# Nanobody variants against an archaeal SRP19

Target, the signal recognition particle 19 kDa protein from the TACK group: MKDYDRIILWLDYFNSKFSRSCGRRVPTNLAVSSPTLEELVEAAKMLGYEVEAYKAKYPKRNYLESGYISIPKTKSKNAVIKEISKALAQVRGMKRQKS

Starting nanobody (VHH, 119 residues): QVQLQESGGGLVQAGGSLRLSCAASGYIEGIRSIGWYRQAPGKEREFVAAIAWDGRTNYADSVKGRFTISRDNAKNTVYLQMNSLKPEDTAVYYCAAARLRGGELTFYWGQGTQVTVSS

Co-folded model of the target and the binder:
């Protein structure tokens, strides 16, 4: 099994308050407002990814604090972005889950 | 459609151990991962550990080295072995499953089981 790639997923990819030119990579209906790095890490961990996380300024807006995760590439970056966007929405929505 | 039933919670002295179980039933085809979250009174629910269908595990930093997650493939049951327990581990522990089917990701939650660690 080849294990030679990781993909980088920025918080900005998933932020519904950003335009695509500002870094969003998913349609607004698959994004969340102002996602946190903790939420992004949680979303990836729930999907079973090995996750490395870093605080950093987003390259196109290097004056704003952001963050990214690094995970093993198991499929196309676009497919992973879509999976992560759905998991992130679930993480955000389940903060109010009753037990 | 997926039901998750936790068991194994209880009261234990600091330094002790507990083993939690999470049994999955119903329409379990497509489960990508099963894991554990916990919530102490007045705090947000936090991630503890998860195991993916391929056996890969993830842990929160606060429990790494003390907790071990495992899966019994035959029983569709996930276990959380909790060793060296501390009072700060006191919480309601929830089992959660992520199910991916046809591109659709759905989350399911158990009812929770109380873990209390006395000093």

The site spanned two target helices, one bearing Lys45, Met46 and Leu47, the other Lys86, Ala87, Gln90 and Met94, plus the loop at Gly48 and Tyr49. The binder's Arg32 and Ser33 (CDR1) and Asn58 (CDR2) hydrogen-bonded to target backbone, while its Leu105 and Phe107 (CDR3) lay across both helices. Numbering is sequential along each chain and follows no antibody scheme.

All structures and binding outcomes here were predicted by computer, not measured. Each design was built on the best so far, the incumbent, and compared with it.

## Design 1: Ala50Gly and Arg56Asp

My read on Ala50Gly with Arg56Asp: probably a large loss in predicted affinity. In CDR2, Ala50 had grazed target Lys45, and Arg56 target Gly48, Tyr49, Glu50 and Pro72. The variant had no reliable pose. Glycine may have loosened CDR2, or aspartate repelled target Glu50.

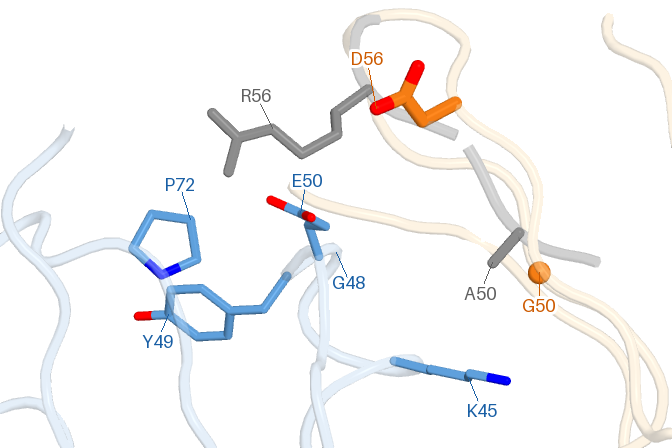
Arg56Asp and Ala50Gly near target Lys45, Tyr49 and Glu50, with old side chains gray, new ones orange and target residues blue. Each close-up shows one of several predicted models, with close polar atoms joined by dashes; some don't hold up in repeat predictions, and the text doesn't count them.

## Design 2: Arg32Phe and Phe107Thr

Arg32Phe with Phe107Thr: a far worse predicted binder. Arg32 had hydrogen-bonded to the backbone of target Leu47, and Phe107 had covered target Met46, Ala87, Gln90 and Met94. No convincing complex emerged. Phenylalanine's side chain cannot donate that bond and threonine covers less surface, so either edit could have been responsible.

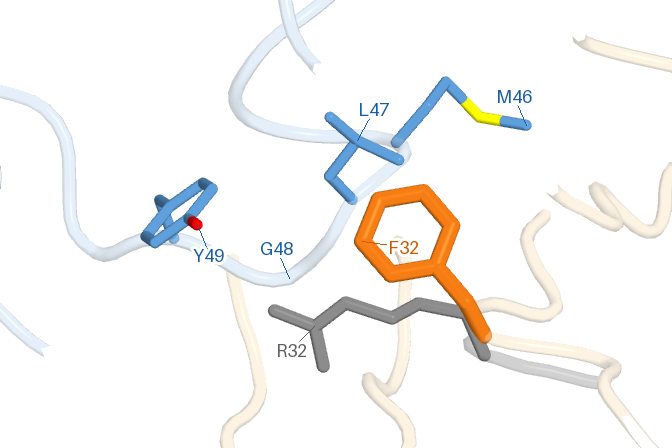
Arg32Phe laid onto the earlier pose, beside target Met46, Leu47 and Tyr49.

## Design 3: Ala52Met and Phe107Pro

Ala52Met with Phe107Pro amounted to a large downgrade in modelled binding. Ala52 in CDR2 had only brushed target Gly48, whereas Phe107 had bridged the helices. The variant could not be placed confidently. Proline, which removes the aromatic ring and restricts the backbone, seemed the likelier cause, though it was not tested alone.

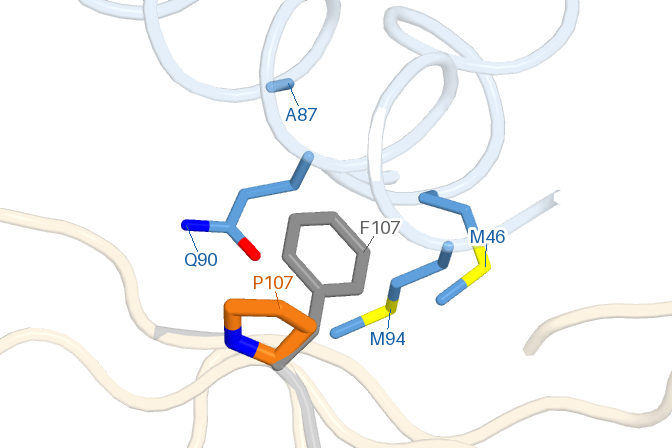
Phe107Pro laid onto the earlier pose, among target Met46, Ala87, Gln90 and Met94.

## Design 4: Arg32Phe and Leu105Tyr

The Arg32Phe and Leu105Tyr variant was predicted to lose much of its affinity. Both original residues had rested against target Leu47, with Leu105 also reaching target Lys86 and Ala87. The pose became uncertain, perhaps through crowding by the rings or loss of arginine's hydrogen bond.

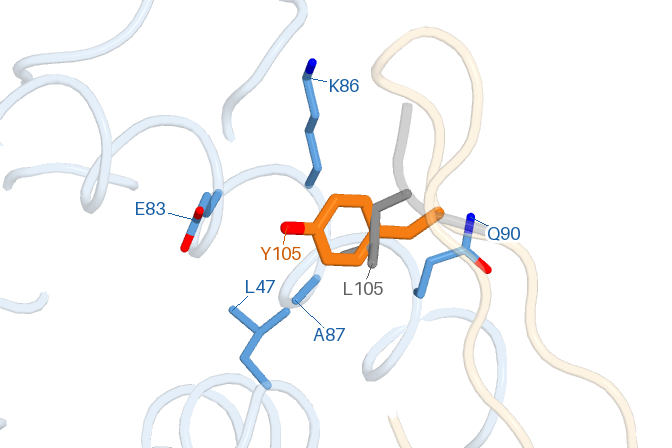
Leu105Tyr beside target Leu47, Lys86 and Ala87.

## Design 5: Phe107Asp and Tyr108Leu

Once Phe107Asp and Tyr108Leu were made, the computed interaction was severely undermined. No trustworthy pose remained. Binder Tyr108 had made no lasting target contact, so suspicion fell on position 107, where a short, charged side chain replaced the ring covering target Met46 and Ala87.

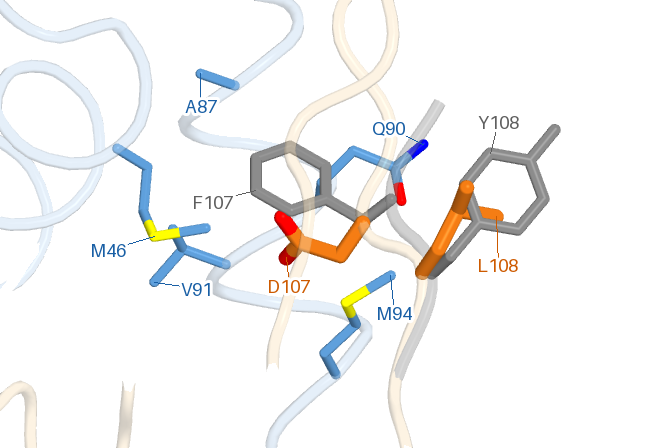
Phe107Asp and Tyr108Leu laid onto the earlier pose, near target Met46, Ala87 and Gln90.

## Design 6: Ser33Arg and Leu105Pro

I read Ser33Arg with Leu105Pro as a steep loss in expected affinity. Ser33 had hydrogen-bonded to the backbone of target Met46, and Leu105 had lain between the helices. The variant found no settled placement. Arginine may have been too long for serine's spot, or proline may have distorted CDR3.

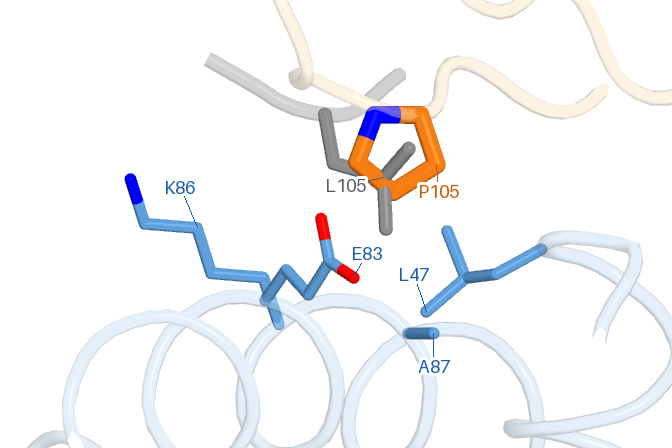
Leu105Pro beside target Leu47, Lys86 and Ala87.

## Design 7: Tyr59Ser and Tyr108His

Tyr59Ser with Tyr108His: no real change in predicted binding, so the starting nanobody remained the incumbent. Position 59 in CDR2 lost its backbone hydrogen bond to target Lys45, and position 108 still had no steady partner. Binder Glu44 gained a salt bridge to target Lys95, possibly compensating, and Leu105 traded target Ala87 for Glu83. Neither tyrosine ring appeared essential.

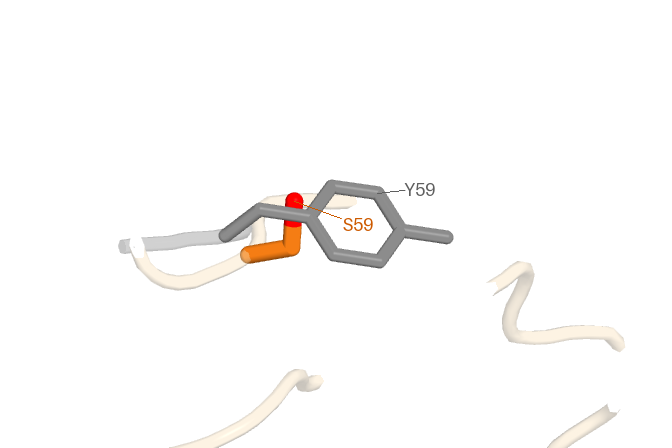
Tyr59Ser, with no target residue near enough to draw.

## Design 8: Arg56Lys and Leu100Gln

Arg56Lys with Leu100Gln counted as a large upgrade to predicted binding and became the incumbent. Lys56 kept the positive charge but grazed only target Gly48, while Gln100 in CDR3 skimmed target Glu83 as leucine had. These slight contacts did not explain the gain, and neither edit was isolated.

Elsewhere, binder Arg45 met target Met94, Asn58 hydrogen-bonded to the backbone of target Lys45, and the Phe107 backbone bonded to target Gln90. Binder Tyr37 lost its packing against target Met46.

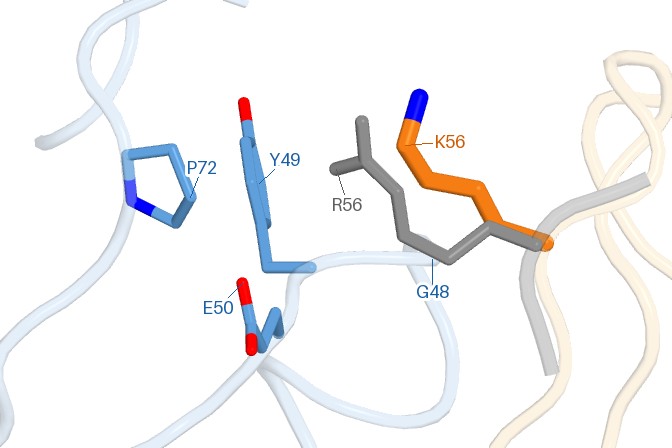
Arg56Lys near target Gly48, Tyr49, Glu50 and Pro72.

## Design 9: Ala52Met

The Ala52Met variant was predicted to keep roughly the incumbent's affinity and was not retained. Methionine packed against target Leu47 and Gly48, where alanine had scarcely reached Gly48. Binder Asp61 gained a salt bridge to target Lys45, but Arg32 lost a hydrogen bond to target Tyr49, so the changes may have cancelled.

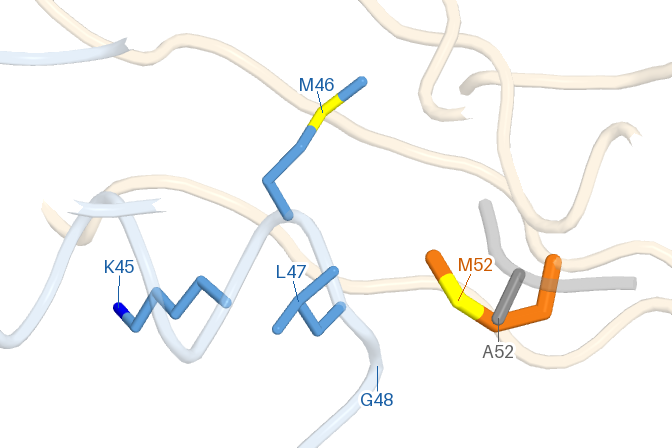
Ala52Met beside target Leu47 and Gly48.

## Design 10: Phe107Tyr

With Phe107Tyr made, the modelled interaction was strengthened, giving a new incumbent. Tyrosine kept the packing on target Met46, Ala87 and Gln90 and the backbone hydrogen bond to Gln90, and also reached target Val91. Its hydroxyl made no identified hydrogen bond, so the benefit plausibly came from a fuller fit between the helices. Binder Asp61 also paired with target Lys45, while Tyr37 left target Met94.

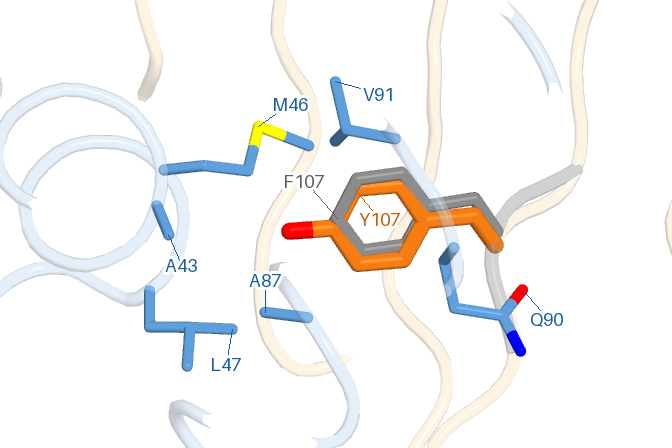
Phe107Tyr among target Met46, Ala87, Gln90 and Val91.

## Design 11: Leu105Asp

My read on Leu105Asp: a large loss in computed affinity. Leucine had nestled against target Leu47, Lys86 and Ala87, and with aspartate no credible pose was found. Despite the nearby lysine, this patch seemed to need a hydrophobic partner, probably because stripping water from a carboxylate is costly.

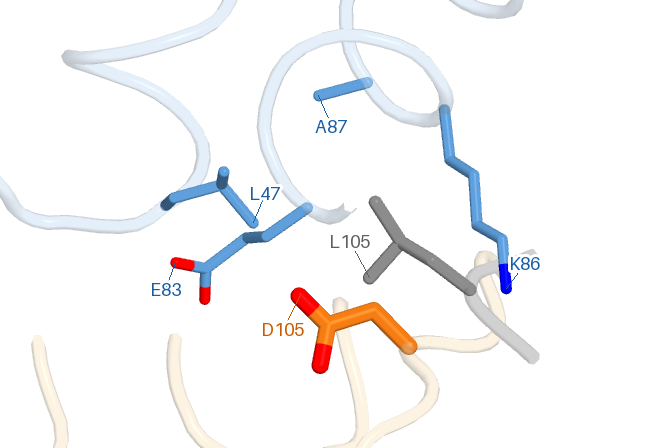
Leu105Asp beside target Leu47, Glu83, Lys86 and Ala87.

## Design 12: Ser33Ile and Gly35Gln

Ser33Ile with Gly35Gln: a much worse binder in prediction. Both CDR1 positions had faced target Met46, serine bonding to its backbone and glycine just reaching it. The complex became poorly defined. Isoleucine removed the hydroxyl, and either larger side chain could have crowded the methionine.

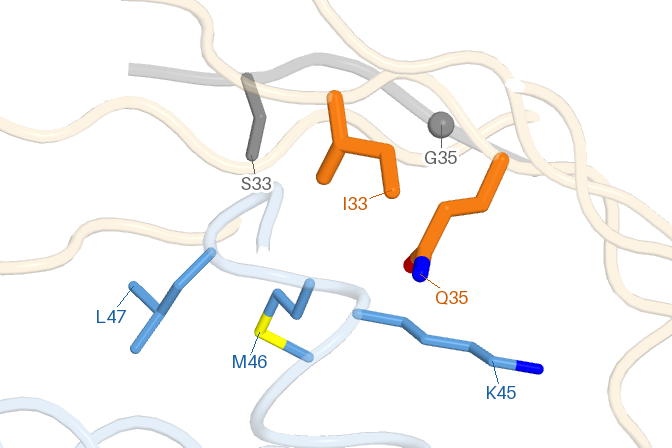
Ser33Ile and Gly35Gln beside target Lys45, Met46 and Leu47.

## Design 13: Ala52Met and Gly103Ala

Ala52Met with Gly103Ala was an upgrade to expected binding, and both edits joined the incumbent. Met52 again lay against target Leu47 and Gly48. Ala103 kept glycine's backbone hydrogen bond to target Lys86, and the Leu105 backbone gained one to target Gln90. Binder Lys64 no longer sat near the like-charged target Lys45.

Ala52Met alone had been neutral on an earlier incumbent, which pointed to Gly103Ala or the combination. Alanine may have steadied CDR3 by limiting its backbone freedom.

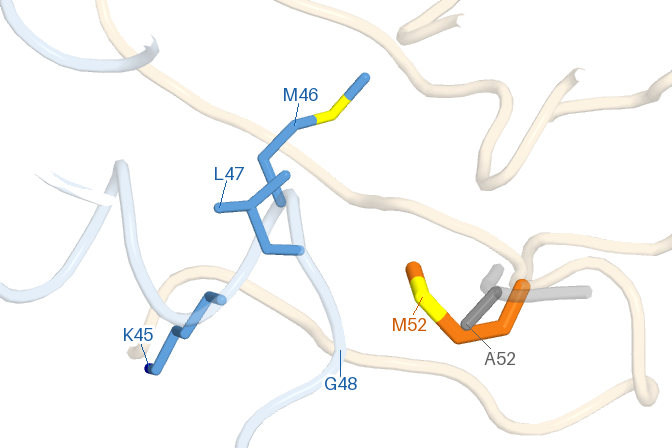
Ala52Met near target Lys45, Met46, Leu47 and Gly48.

## Design 14: Ala97Phe and Ala98Leu

The Ala97Phe and Ala98Leu variant held about the same predicted affinity and was set aside. Both alanines, at the base of CDR3, had lightly touched target Met46. Leu98 now packed against it, while Phe97 had no consistent contact. Binder Arg32 lost its bond to target Tyr49, and Met52 its packing on target Leu47, perhaps offsetting the addition.

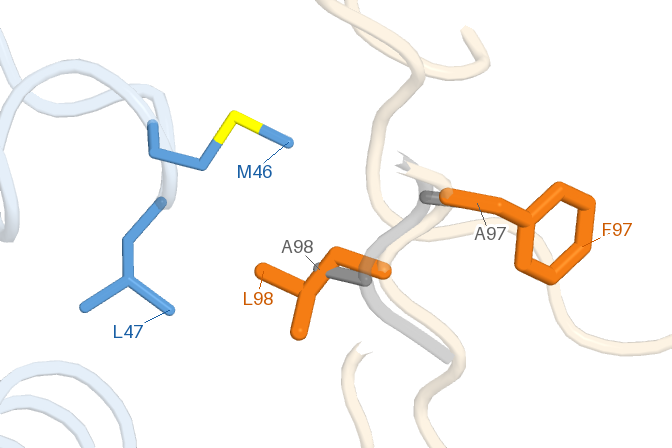
Ala98Leu and Ala97Phe with target Met46 and Leu47.

## Design 15: Arg32Ala

Once Arg32Ala was made, the predicted interaction was badly undermined. In the incumbent, arginine packed against target Leu47, hydrogen-bonded to its backbone and to target Tyr49, and formed a salt bridge with target Glu83. Alanine left no dependable pose, suggesting that these contacts outweighed any repulsion from nearby target Lys75.

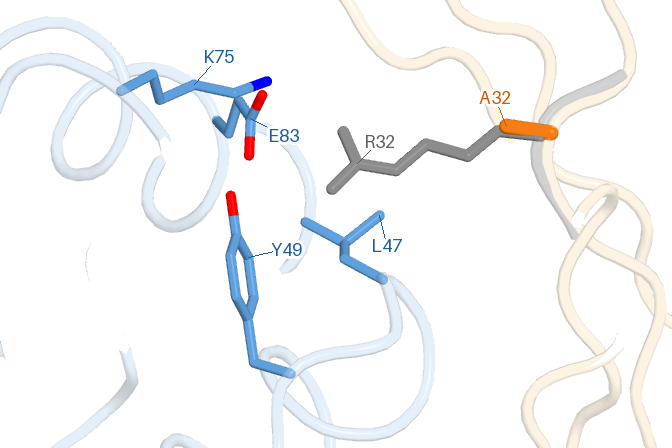
Arg32Ala laid onto the earlier pose, near target Leu47, Tyr49, Lys75 and Glu83.

## Design 16: Arg32His

I read Arg32His as a heavy loss in modelled affinity. The binder's placement was unresolved. Histidine can form hydrogen bonds, but it is shorter and mostly uncharged, so it probably could not link target Leu47, Tyr49 and Glu83 as arginine had.

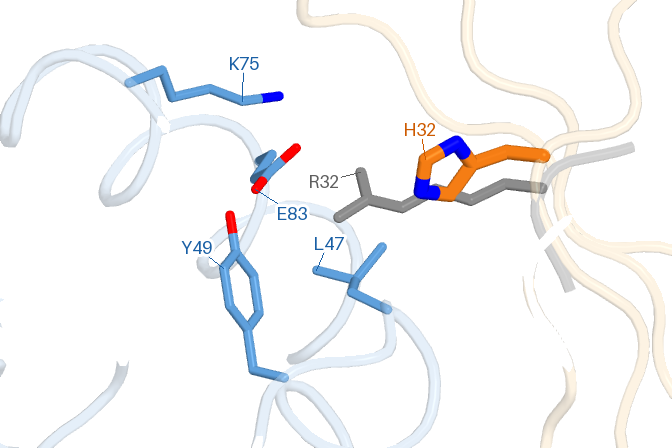
Arg32His near target Leu47, Tyr49, Lys75 and Glu83.

## Design 17: Gln100Glu and Tyr107Phe

Gln100Glu with Tyr107Phe: a far weaker predicted binder. Glu100 put a negative charge beside target Glu83, and Phe107 gave up target Val91. Among other shifts, binder Tyr37 also left Val91, and Arg32 lost its bond to target Tyr49. Phenylalanine had served in earlier incumbents, so charge repulsion plausibly added to the cost of undoing design 10.

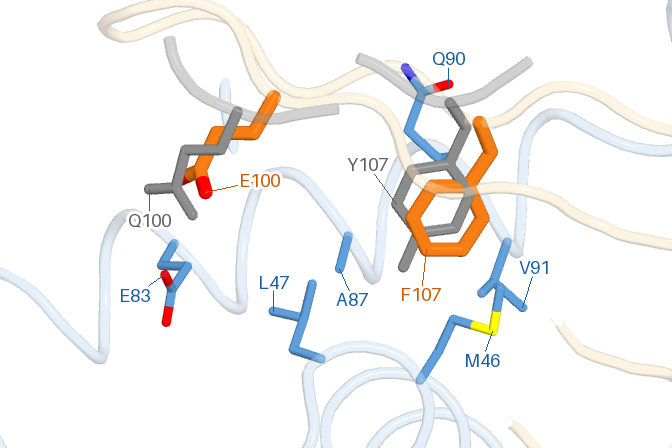
Tyr107Phe and Gln100Glu with target Met46, Glu83, Gln90 and Val91.

## Design 18: Gly35Asp and Tyr107Trp

Gly35Asp with Tyr107Trp came out as a major downgrade to computed binding. Both positions had bordered target Met46, and the variant had no clear binding mode. Aspartate may have brought charge against the methionine, or tryptophan overfilled tyrosine's space; the pair could not distinguish these.

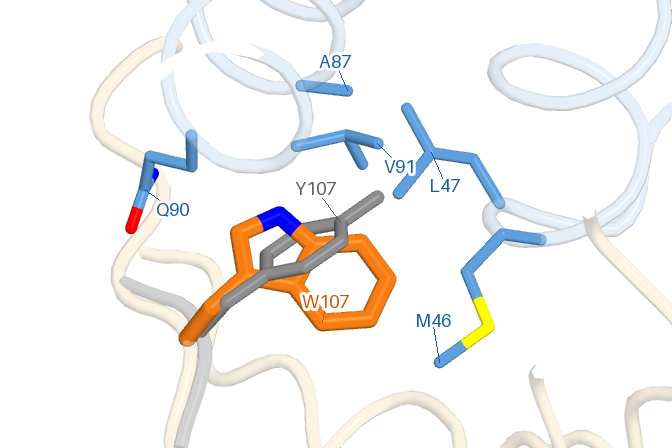
Tyr107Trp laid onto the earlier pose, among target Met46, Ala87, Gln90 and Val91.

## Design 19: Thr106Leu and Tyr107Ala

The Thr106Leu and Tyr107Ala variant was predicted to lose affinity sharply. Thr106 had only skimmed target Gln90, whereas Tyr107 had covered target Met46, Ala87, Gln90 and Val91. No firm pose survived. Removing the ring was the more plausible cause, although leucine could have contributed.

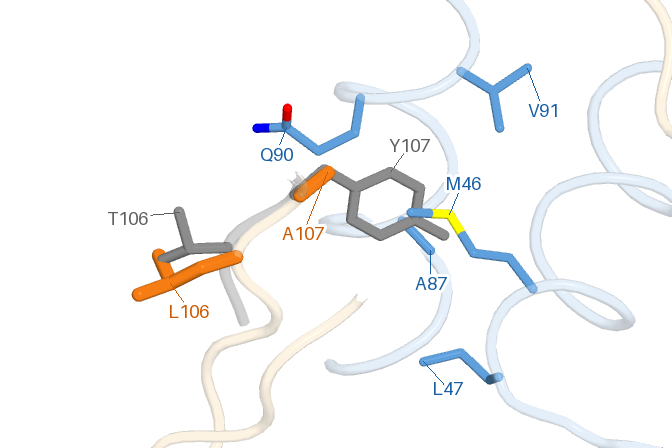
Tyr107Ala and Thr106Leu near target Met46, Ala87, Gln90 and Val91.

## The final incumbent

Design 13 was the best overall: QVQLQESGGGLVQAGGSLRLSCAASGYIEGIRSIGWYRQAPGKEREFVAAIMWDGKTNYADSVKGRFTISRDNAKNTVYLQMNSLKPEDTAVYYCAAARQRGAELTYYWGQGTQVTVSS

It carried Ala52Met, Arg56Lys, Leu100Gln, Gly103Ala and Phe107Tyr. Its predicted binding was far better than the starting nanobody's, and its interface was modelled with confidence.

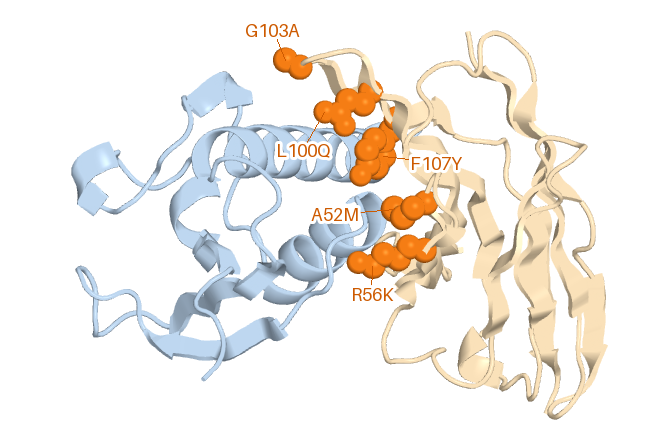
The whole final complex, target pale blue and binder pale orange, with side chains that differ from the start as orange spheres.

## What this target wants from a binder

The predictions favored hydrophobic cover across the two helices: leucine at binder position 105 against target Leu47 and Ala87, and an aromatic ring at 107, preferably tyrosine, against target Met46 and Val91. They also favored arginine at 32, with the reach and charge to link target Leu47, Tyr49 and Glu83.

Around this core, the best design kept small residues at 33 and 35 beside target Met46, and CDR3 backbone hydrogen bonds to target Lys86 and Gln90. Its framework added packing through Tyr37, Phe47 and Trp109, and salt bridges from Glu44 and Asp61 to target Lys95 and Lys45. Lys56 with Gln100, and Met52 with Ala103, were favored as pairs.

The predictions argued most directly against aspartate at binder position 105 and alanine or histidine at 32. On the weaker evidence of paired edits, they also discouraged non-aromatic residues at 107, proline at 105, bulk at 33 or 35, and a negative charge at 100 facing target Glu83.